# A nanobody against a bacterial NTF2 family protein

Our target was a bacterial protein of the nuclear transport factor 2 (NTF2) family. The site spanned helices, strands and loops, mixing aromatic side chains with charged ones.

Here is the target: MTEQDVQDWLDAYGQAWVEGDADQAAALFSDIATYRETPFDDAMRGRGEIREYWQKNAADAQIDVEFSSQVWAVNDDTAIAGWQACFTRKASRTRVELDGTFKLVFSGGSGTLLCMRLEEWWHIRES

And here is the starting nanobody: EVQLQASGGGLVQPGGSLRLSCAASGIRLYLYRMSWYRQAPGKQREVVATISGPMFIDYQDSVEGRFTISRDMAKNTVYLQMNSLKPEDTAVYFCNARDSANSRDEYWGQGTQVTVSS

Computed backbone of the complex, before any changes:
């Protein structure tokens, strides 16, 4: 797994977010993946829960989404990446700005790169 | 010392709107799971809305689509916009801050009364 493979995956992740497409987002994960927005809460488990989370909290709730990312390290199936995002919440009209880090673990052996585990850490501004 | 100051309650007619505010001091909002709770006379306190992390927002089924939780990090304040108010929404509303699922650091504001009647 190369840095470019991971960057391509992150670009697809960002595109799904910008387009508000929860199906496209869920398709980036394995059917048994885990997704942790914060280490303090239980992981979302499986493509279905990830899709519903994205549908409710991103696709249905946000506009004017921007995303960028940078791969910092790749070791075997694990990658560390920096990312930045901003969006407006439709209901409250608040602007959210995020600067964060992903830890990503990918499934091995497939021609298509699927994420098995996503963990994130972030700083946030919202007004 | 942590303080949560809730305000913005009042008397309103059915179908009306109110905006509650919860100004926090002694904590930073982004470190906490922030919730609004309500308690009607003779009933248990119940969660109404929660905002946490970068994207997570959840609502009690009876208020979804009518209430909106939001936060302003610069003002360190959480809001609850309540639209299409019904008599069943009459309660004392409390804000809550919790930093983990095991509830070791939990703080409550004083309540603000919301009364919906004609």

Every verdict on binding came from a prediction, and the structures too were computed rather than measured. Numbering is sequential along each chain and follows no antibody scheme.

At the start, the binder's CDR2 loop laid P54 against target E37, L98 and W122, and M55 against target W17, Y53, A58 and F87. In CDR1, R33 formed a salt bridge with target D41, while framework residues R71 to M73 lay along the target strand from I124 to S127. Each mutant was built on, and compared with, the best design so far, which I'll call the incumbent.

## CDR1 and CDR3

The first mutant combined Y30->D in CDR1 with S100->L in CDR3, and the prediction was that, if tested, it should come out ahead of the starting design. Aspartate rested against target I124, as tyrosine had. Serine had held no steady contact, whereas leucine grazed target F40 and W122. A greasy side chain near those rings may have helped, though the changes were never separated. Both were carried forward.

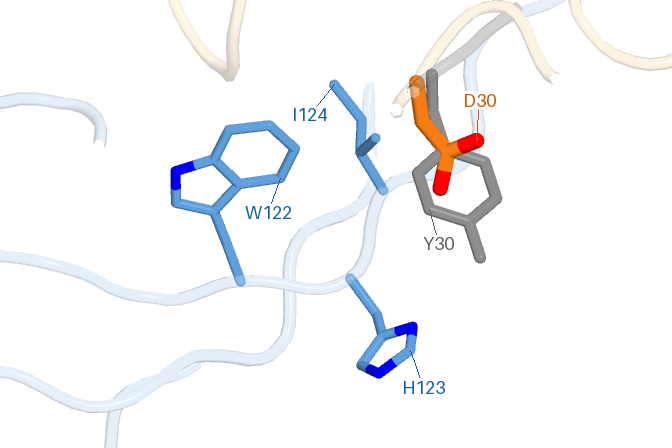
Y30->D beside target W122, H123 and I124, with the old side chain gray, the new one orange and target residues blue. Dashes in these pictures mark polar contacts in a single prediction; the description keeps to bonds found in a majority of the models.

## The middle of CDR2

For G53->L with P54->Q, the computed comparison with the incumbent read far worse. Glycine had only skimmed target E37, W122 and I124, but proline had sat against target E37, L98 and W122, its backbone hydrogen-bonded to target R89. The mutant could not be placed reliably. Either added bulk or the loss of proline's rigid ring might have been responsible.

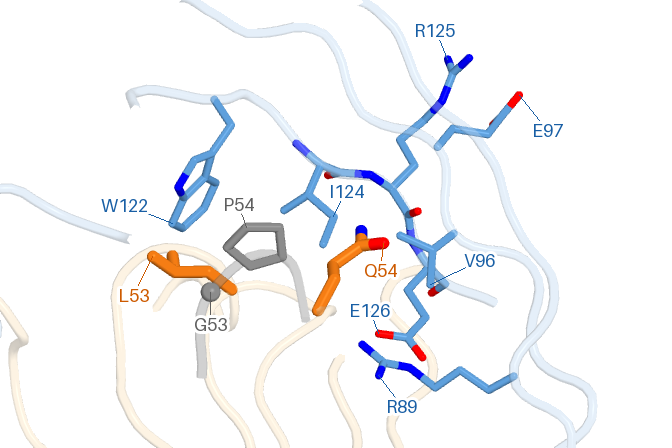
G53->L and P54->Q laid onto the earlier pose, near target R89, V96, W122 and I124.

With G53->L and F56->R, predicted affinity rose sharply. Leucine settled against target E37, T38 and W122. Where phenylalanine had merely brushed target E37 and N57, arginine leaned on target Y53 and E37 and formed a salt bridge with the latter, as suits a long, positive side chain. Binder M55 gained contact with target N57, although binder D30, P54 and I57 lost their respective links to target I124, E37 and N57.

Both changes entered the incumbent and shared the credit. In hindsight, glutamine became the likelier culprit in the previous mutant.

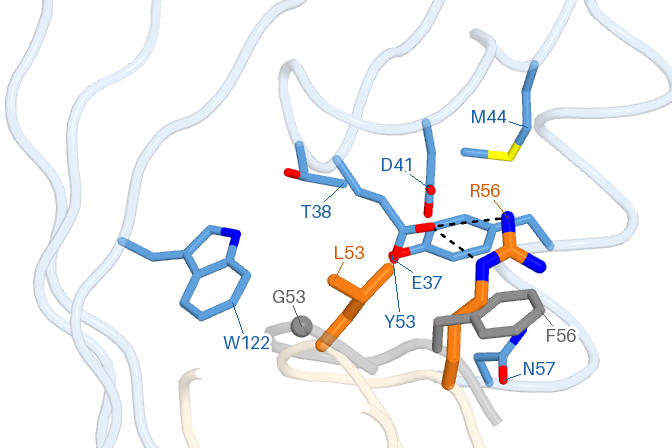
G53->L and F56->R among target E37, T38, Y53 and W122.

Predicted affinity for the mutant with L53->I and I57->F went down steeply. Binder L53 had covered target E37, T38 and W122, and binder I57 had lain against target R89. No trustworthy pose emerged. Isoleucine branches closer to the backbone than leucine, and phenylalanine adds a broad ring, so either may have spoiled the fit.

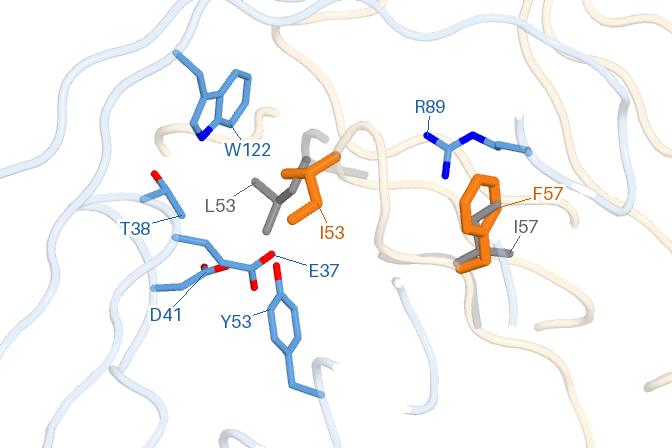
L53->I and I57->F overlaid on the earlier pose, with target E37, T38, R89 and W122.

The summary for L53->V with M55->F was a large predicted setback. Alongside leucine's contacts, methionine had touched Y53, N57 and A58 in a helical stretch of the target. The new arrangement was uncertain, but valine has less reach than leucine, and a ring cannot bend as methionine does. Staying hydrophobic was apparently not enough.

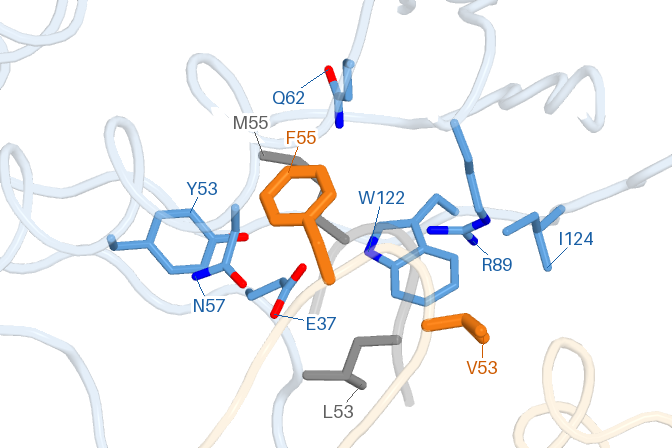
L53->V and M55->F with target E37, Y53, N57 and W122.

If P54->Y were tested, it was expected to finish far behind the incumbent. Proline had nestled against target L98 and W122 with its backbone bonded to target R89; tyrosine gave no dependable pose. This change stood alone, which suggests that proline's compactness, or its restraint of the backbone, mattered.

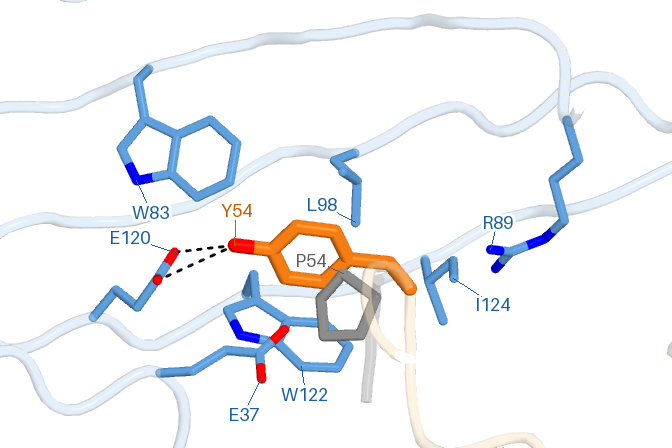
P54->Y amid target R89, L98, E120 and W122.

## Along CDR2 and its neighbouring loops

Set against the incumbent, I51->Y was computed to be far worse. This isoleucine, at the start of CDR2, had made only glancing contact with target R89 and E126, yet the mutant had no clear placement. Such faint contacts don't explain the result.

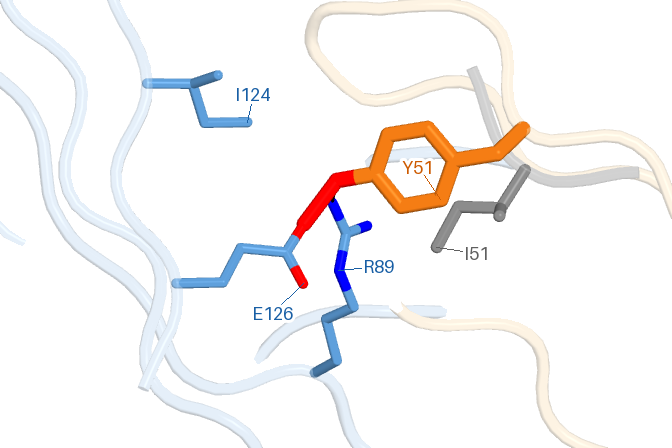
I51->Y near target R89, I124 and E126.

With D58->E in CDR2 and A101->L in CDR3, modelled affinity fell a long way. Aspartate had formed a salt bridge with target K56, and alanine had rested on target F40. Both replacements kept the chemistry but lengthened the side chain. Spacing may have been the trouble, though without a reliable pose or separate mutants I can't say where.

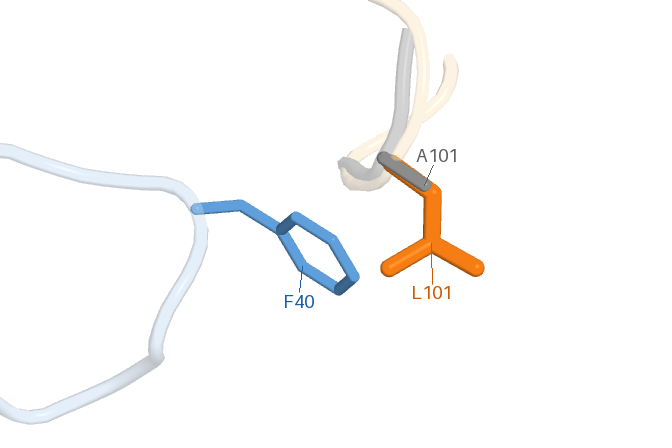
A101->L laid onto the earlier pose, beside target F40.

Predicted affinity for the R56->G mutant dropped heavily. Arginine had supplied packing against target E37 and Y53, plus the salt bridge to E37. Glycine has no side chain to offer and also loosens a loop, and either effect could explain why no convincing complex appeared.

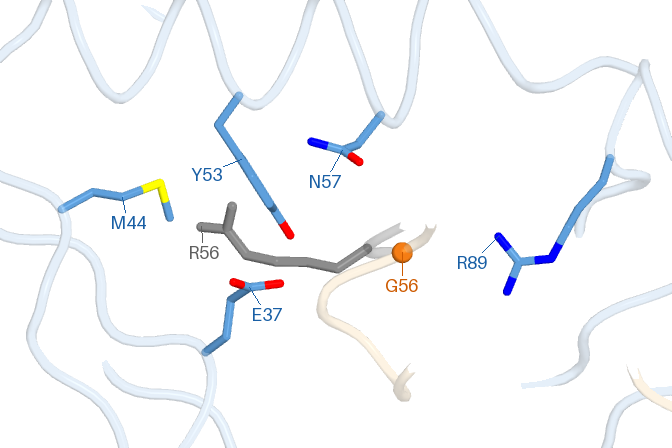
R56->G overlaid on the earlier pose, with target E37, M44 and Y53.

Taken together, D30->R and P54->F amounted to a major predicted setback. Aspartate had scarcely reached target W122 and I124, whereas proline had engaged target R89, L98 and W122. The mutant's pose was unresolved. Given the tyrosine result, I suspect the ring at position 54, although the charge reversal in CDR1 could have contributed.

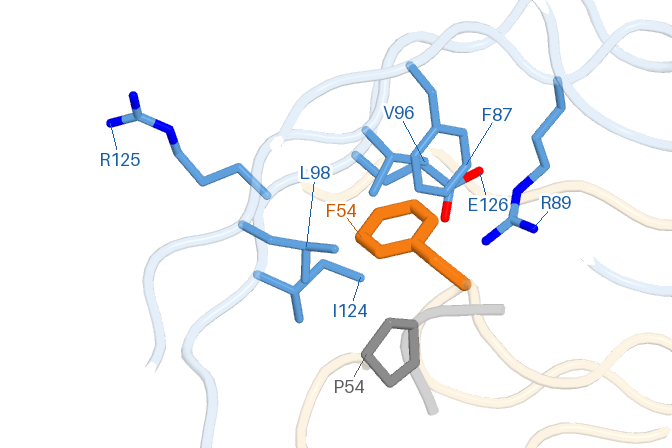
P54->F laid onto the earlier pose, among target F87, R89, V96 and L98.

Were I51->Y and I57->Q tested together, the forecast had them trailing the incumbent badly. Binder I51 had been marginal to the interface, while I57 had pressed against target R89, and again no firm placement emerged. Tyrosine had already done this much harm alone, so we learned little about glutamine.

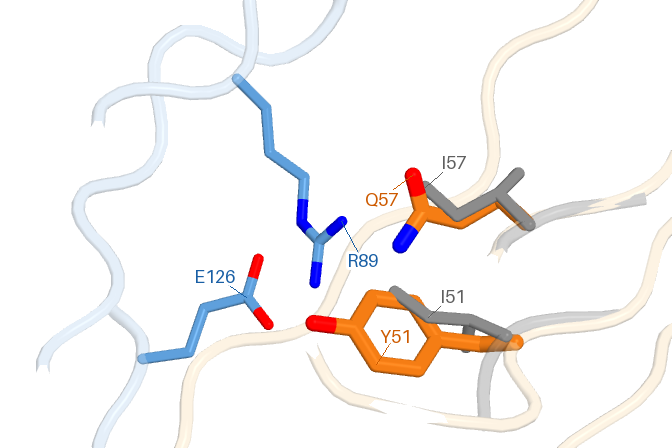
I51->Y and I57->Q superimposed on the earlier pose, near target R89 and E126.

## CDR2, from position 52 to 57

For L53->N, the computed verdict against the incumbent was far worse. Leucine had spread its nonpolar surface over target E37, T38 and W122. Asparagine is similar in size but polar, and it yielded no credible pose, perhaps because that packing weakened in this version of the loop.

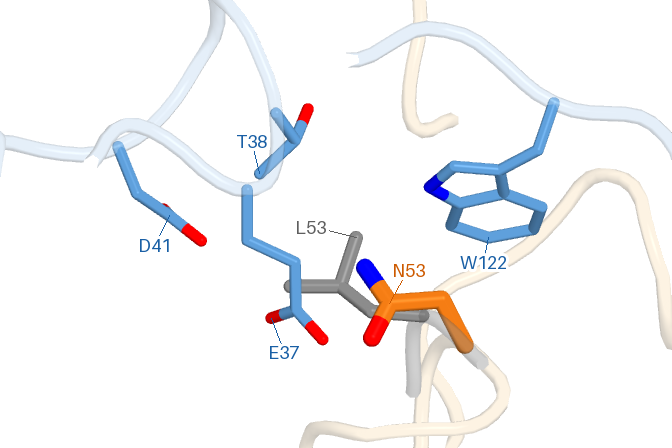
L53->N with target E37, T38, D41 and W122.

With L53->N and I57->V together, predicted affinity stayed about where it was. Asparagine kept only target W122 of leucine's three partners. Valine lightly touched target K56, N57 and R89, where isoleucine had packed against R89. The backbone hydrogen bond to target R89 passed from binder P54 to M55, while P54 gained target E37 and M55 lost target A58.

So the same asparagine fared very differently with valine nearby, possibly because the smaller residue let the loop resettle. The incumbent nevertheless stayed.

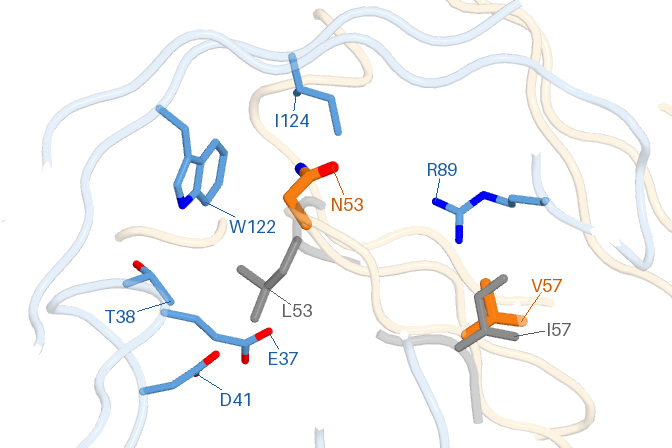
L53->N and I57->V near target E37, T38, R89 and W122.

Predicted affinity for the M55->Y mutant plunged. Methionine had fitted against target Y53, N57 and A58, and tyrosine could not be positioned with confidence. As with the earlier phenylalanine mutant, a stiff ring may have been a poor match for space occupied by a slender, flexible chain.

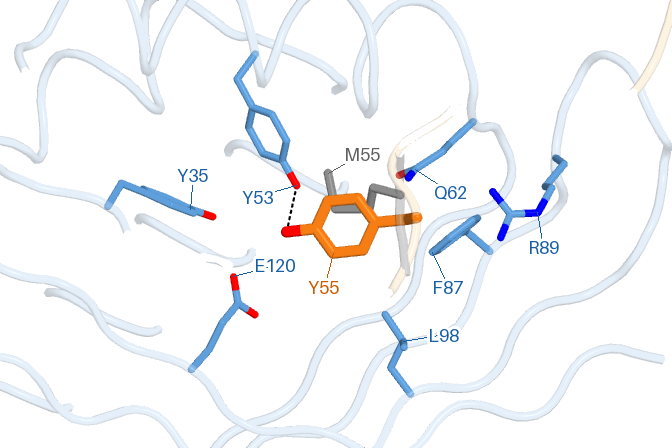
M55->Y among target Y35, Y53, Q62 and F87.

The summary for S52->G was a large predicted improvement. Serine had made no steady contact, and glycine only grazed target W122, so look at the neighbours. Binder P54 regained target E37, and the backbone of binder M55 gained hydrogen bonds to target E37 and R89. In exchange, binder L53 lost target W122, M55 lost target N57, and R56 gave up its salt bridge to target E37.

Glycine permits backbone angles that serine resists, and I infer that this let the loop present its main chain better. The change was carried forward.

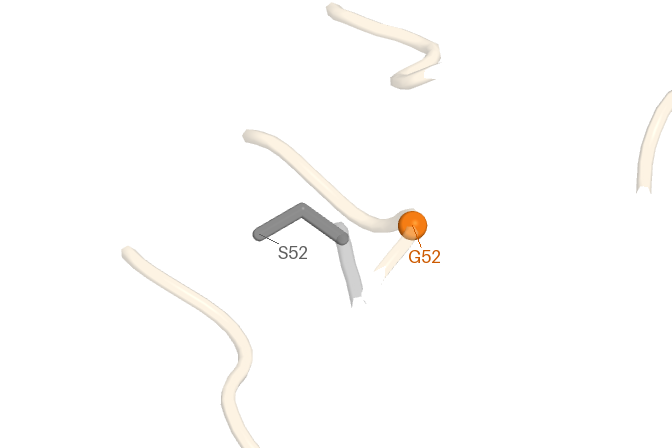
S52->G, with no target residue close enough to be drawn.

## CDR1 and the helix-facing side of CDR2

If D30->V were tested, it was expected to come out behind the incumbent. Aspartate had hardly touched target W122 and I124. Valine did pack against I124, but binder P54 lost its contact with target E37. A local gain may therefore have come at the expense of CDR2's seating.

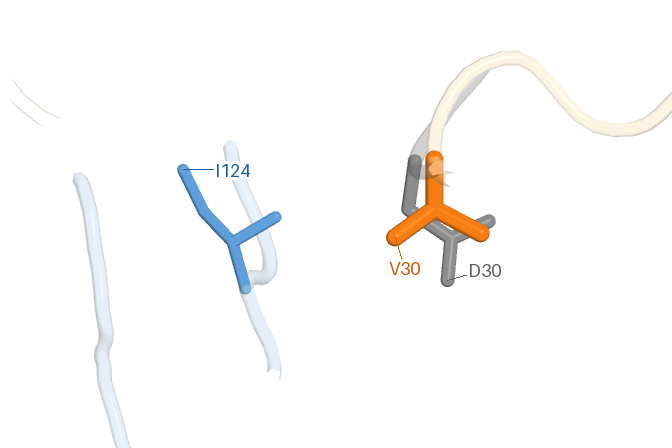
D30->V beside target I124.

Compared with the incumbent, M55->V with R56->F was predicted to be far worse. Methionine had reached target W17, Y53 and A58, and arginine had lain against target Y53. Both had backbone hydrogen bonds to target E37, and methionine had another to target R89. No reliable pose remained. Shortening one side chain and making the other aromatic may have disturbed that network, though the blame can't be divided.

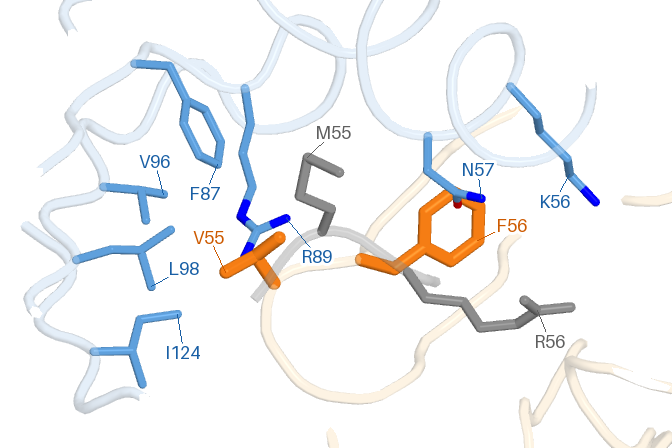
M55->V and R56->F laid onto the earlier pose, near target K56, N57, F87 and R89.

## The whole interface

The best design carried Y30->D, S52->G, G53->L, F56->R and S100->L. It was predicted to bind far better than the start, with a confidently modelled interface.

Here is its sequence: EVQLQASGGGLVQPGGSLRLSCAASGIRLDLYRMSWYRQAPGKQREVVATIGLPMRIDYQDSVEGRFTISRDMAKNTVYLQMNSLKPEDTAVYFCNARDLANSRDEYWGQGTQVTVSS

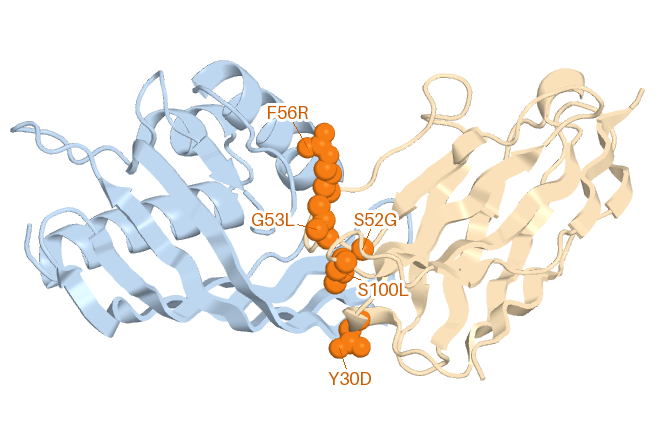
The final complex, with the target pale blue, the binder pale orange and side chains that differ from the start as orange spheres.

So what did this target want? The predictions favored a closely fitted CDR2: glycine at 52, leucine at 53 against target E37 and T38, proline at 54 against target L98 and W122, flexible methionine at 55 reaching target W17, Y53 and A58, arginine at 56 along target Y53, and isoleucine at 57 on target R89. That loop's backbone made hydrogen bonds to target E37, N57 and R89.

Around it, the binder's nonpolar L100 and A101 met target W122 and F40, and aspartate was preferred to valine at binder position 30. Binder R33, E64 and R71 formed salt bridges with target D41, K56 and E126, and binder M73 paired its backbone with target E126, though those four positions were never varied.

The predictions argued against aromatic rings at binder positions 51, 54 and 55, against glycine at 56, and against asparagine at 53 unless valine accompanied it at 57. They favored keeping the proline and methionine in place, with freedom in the backbone just before them.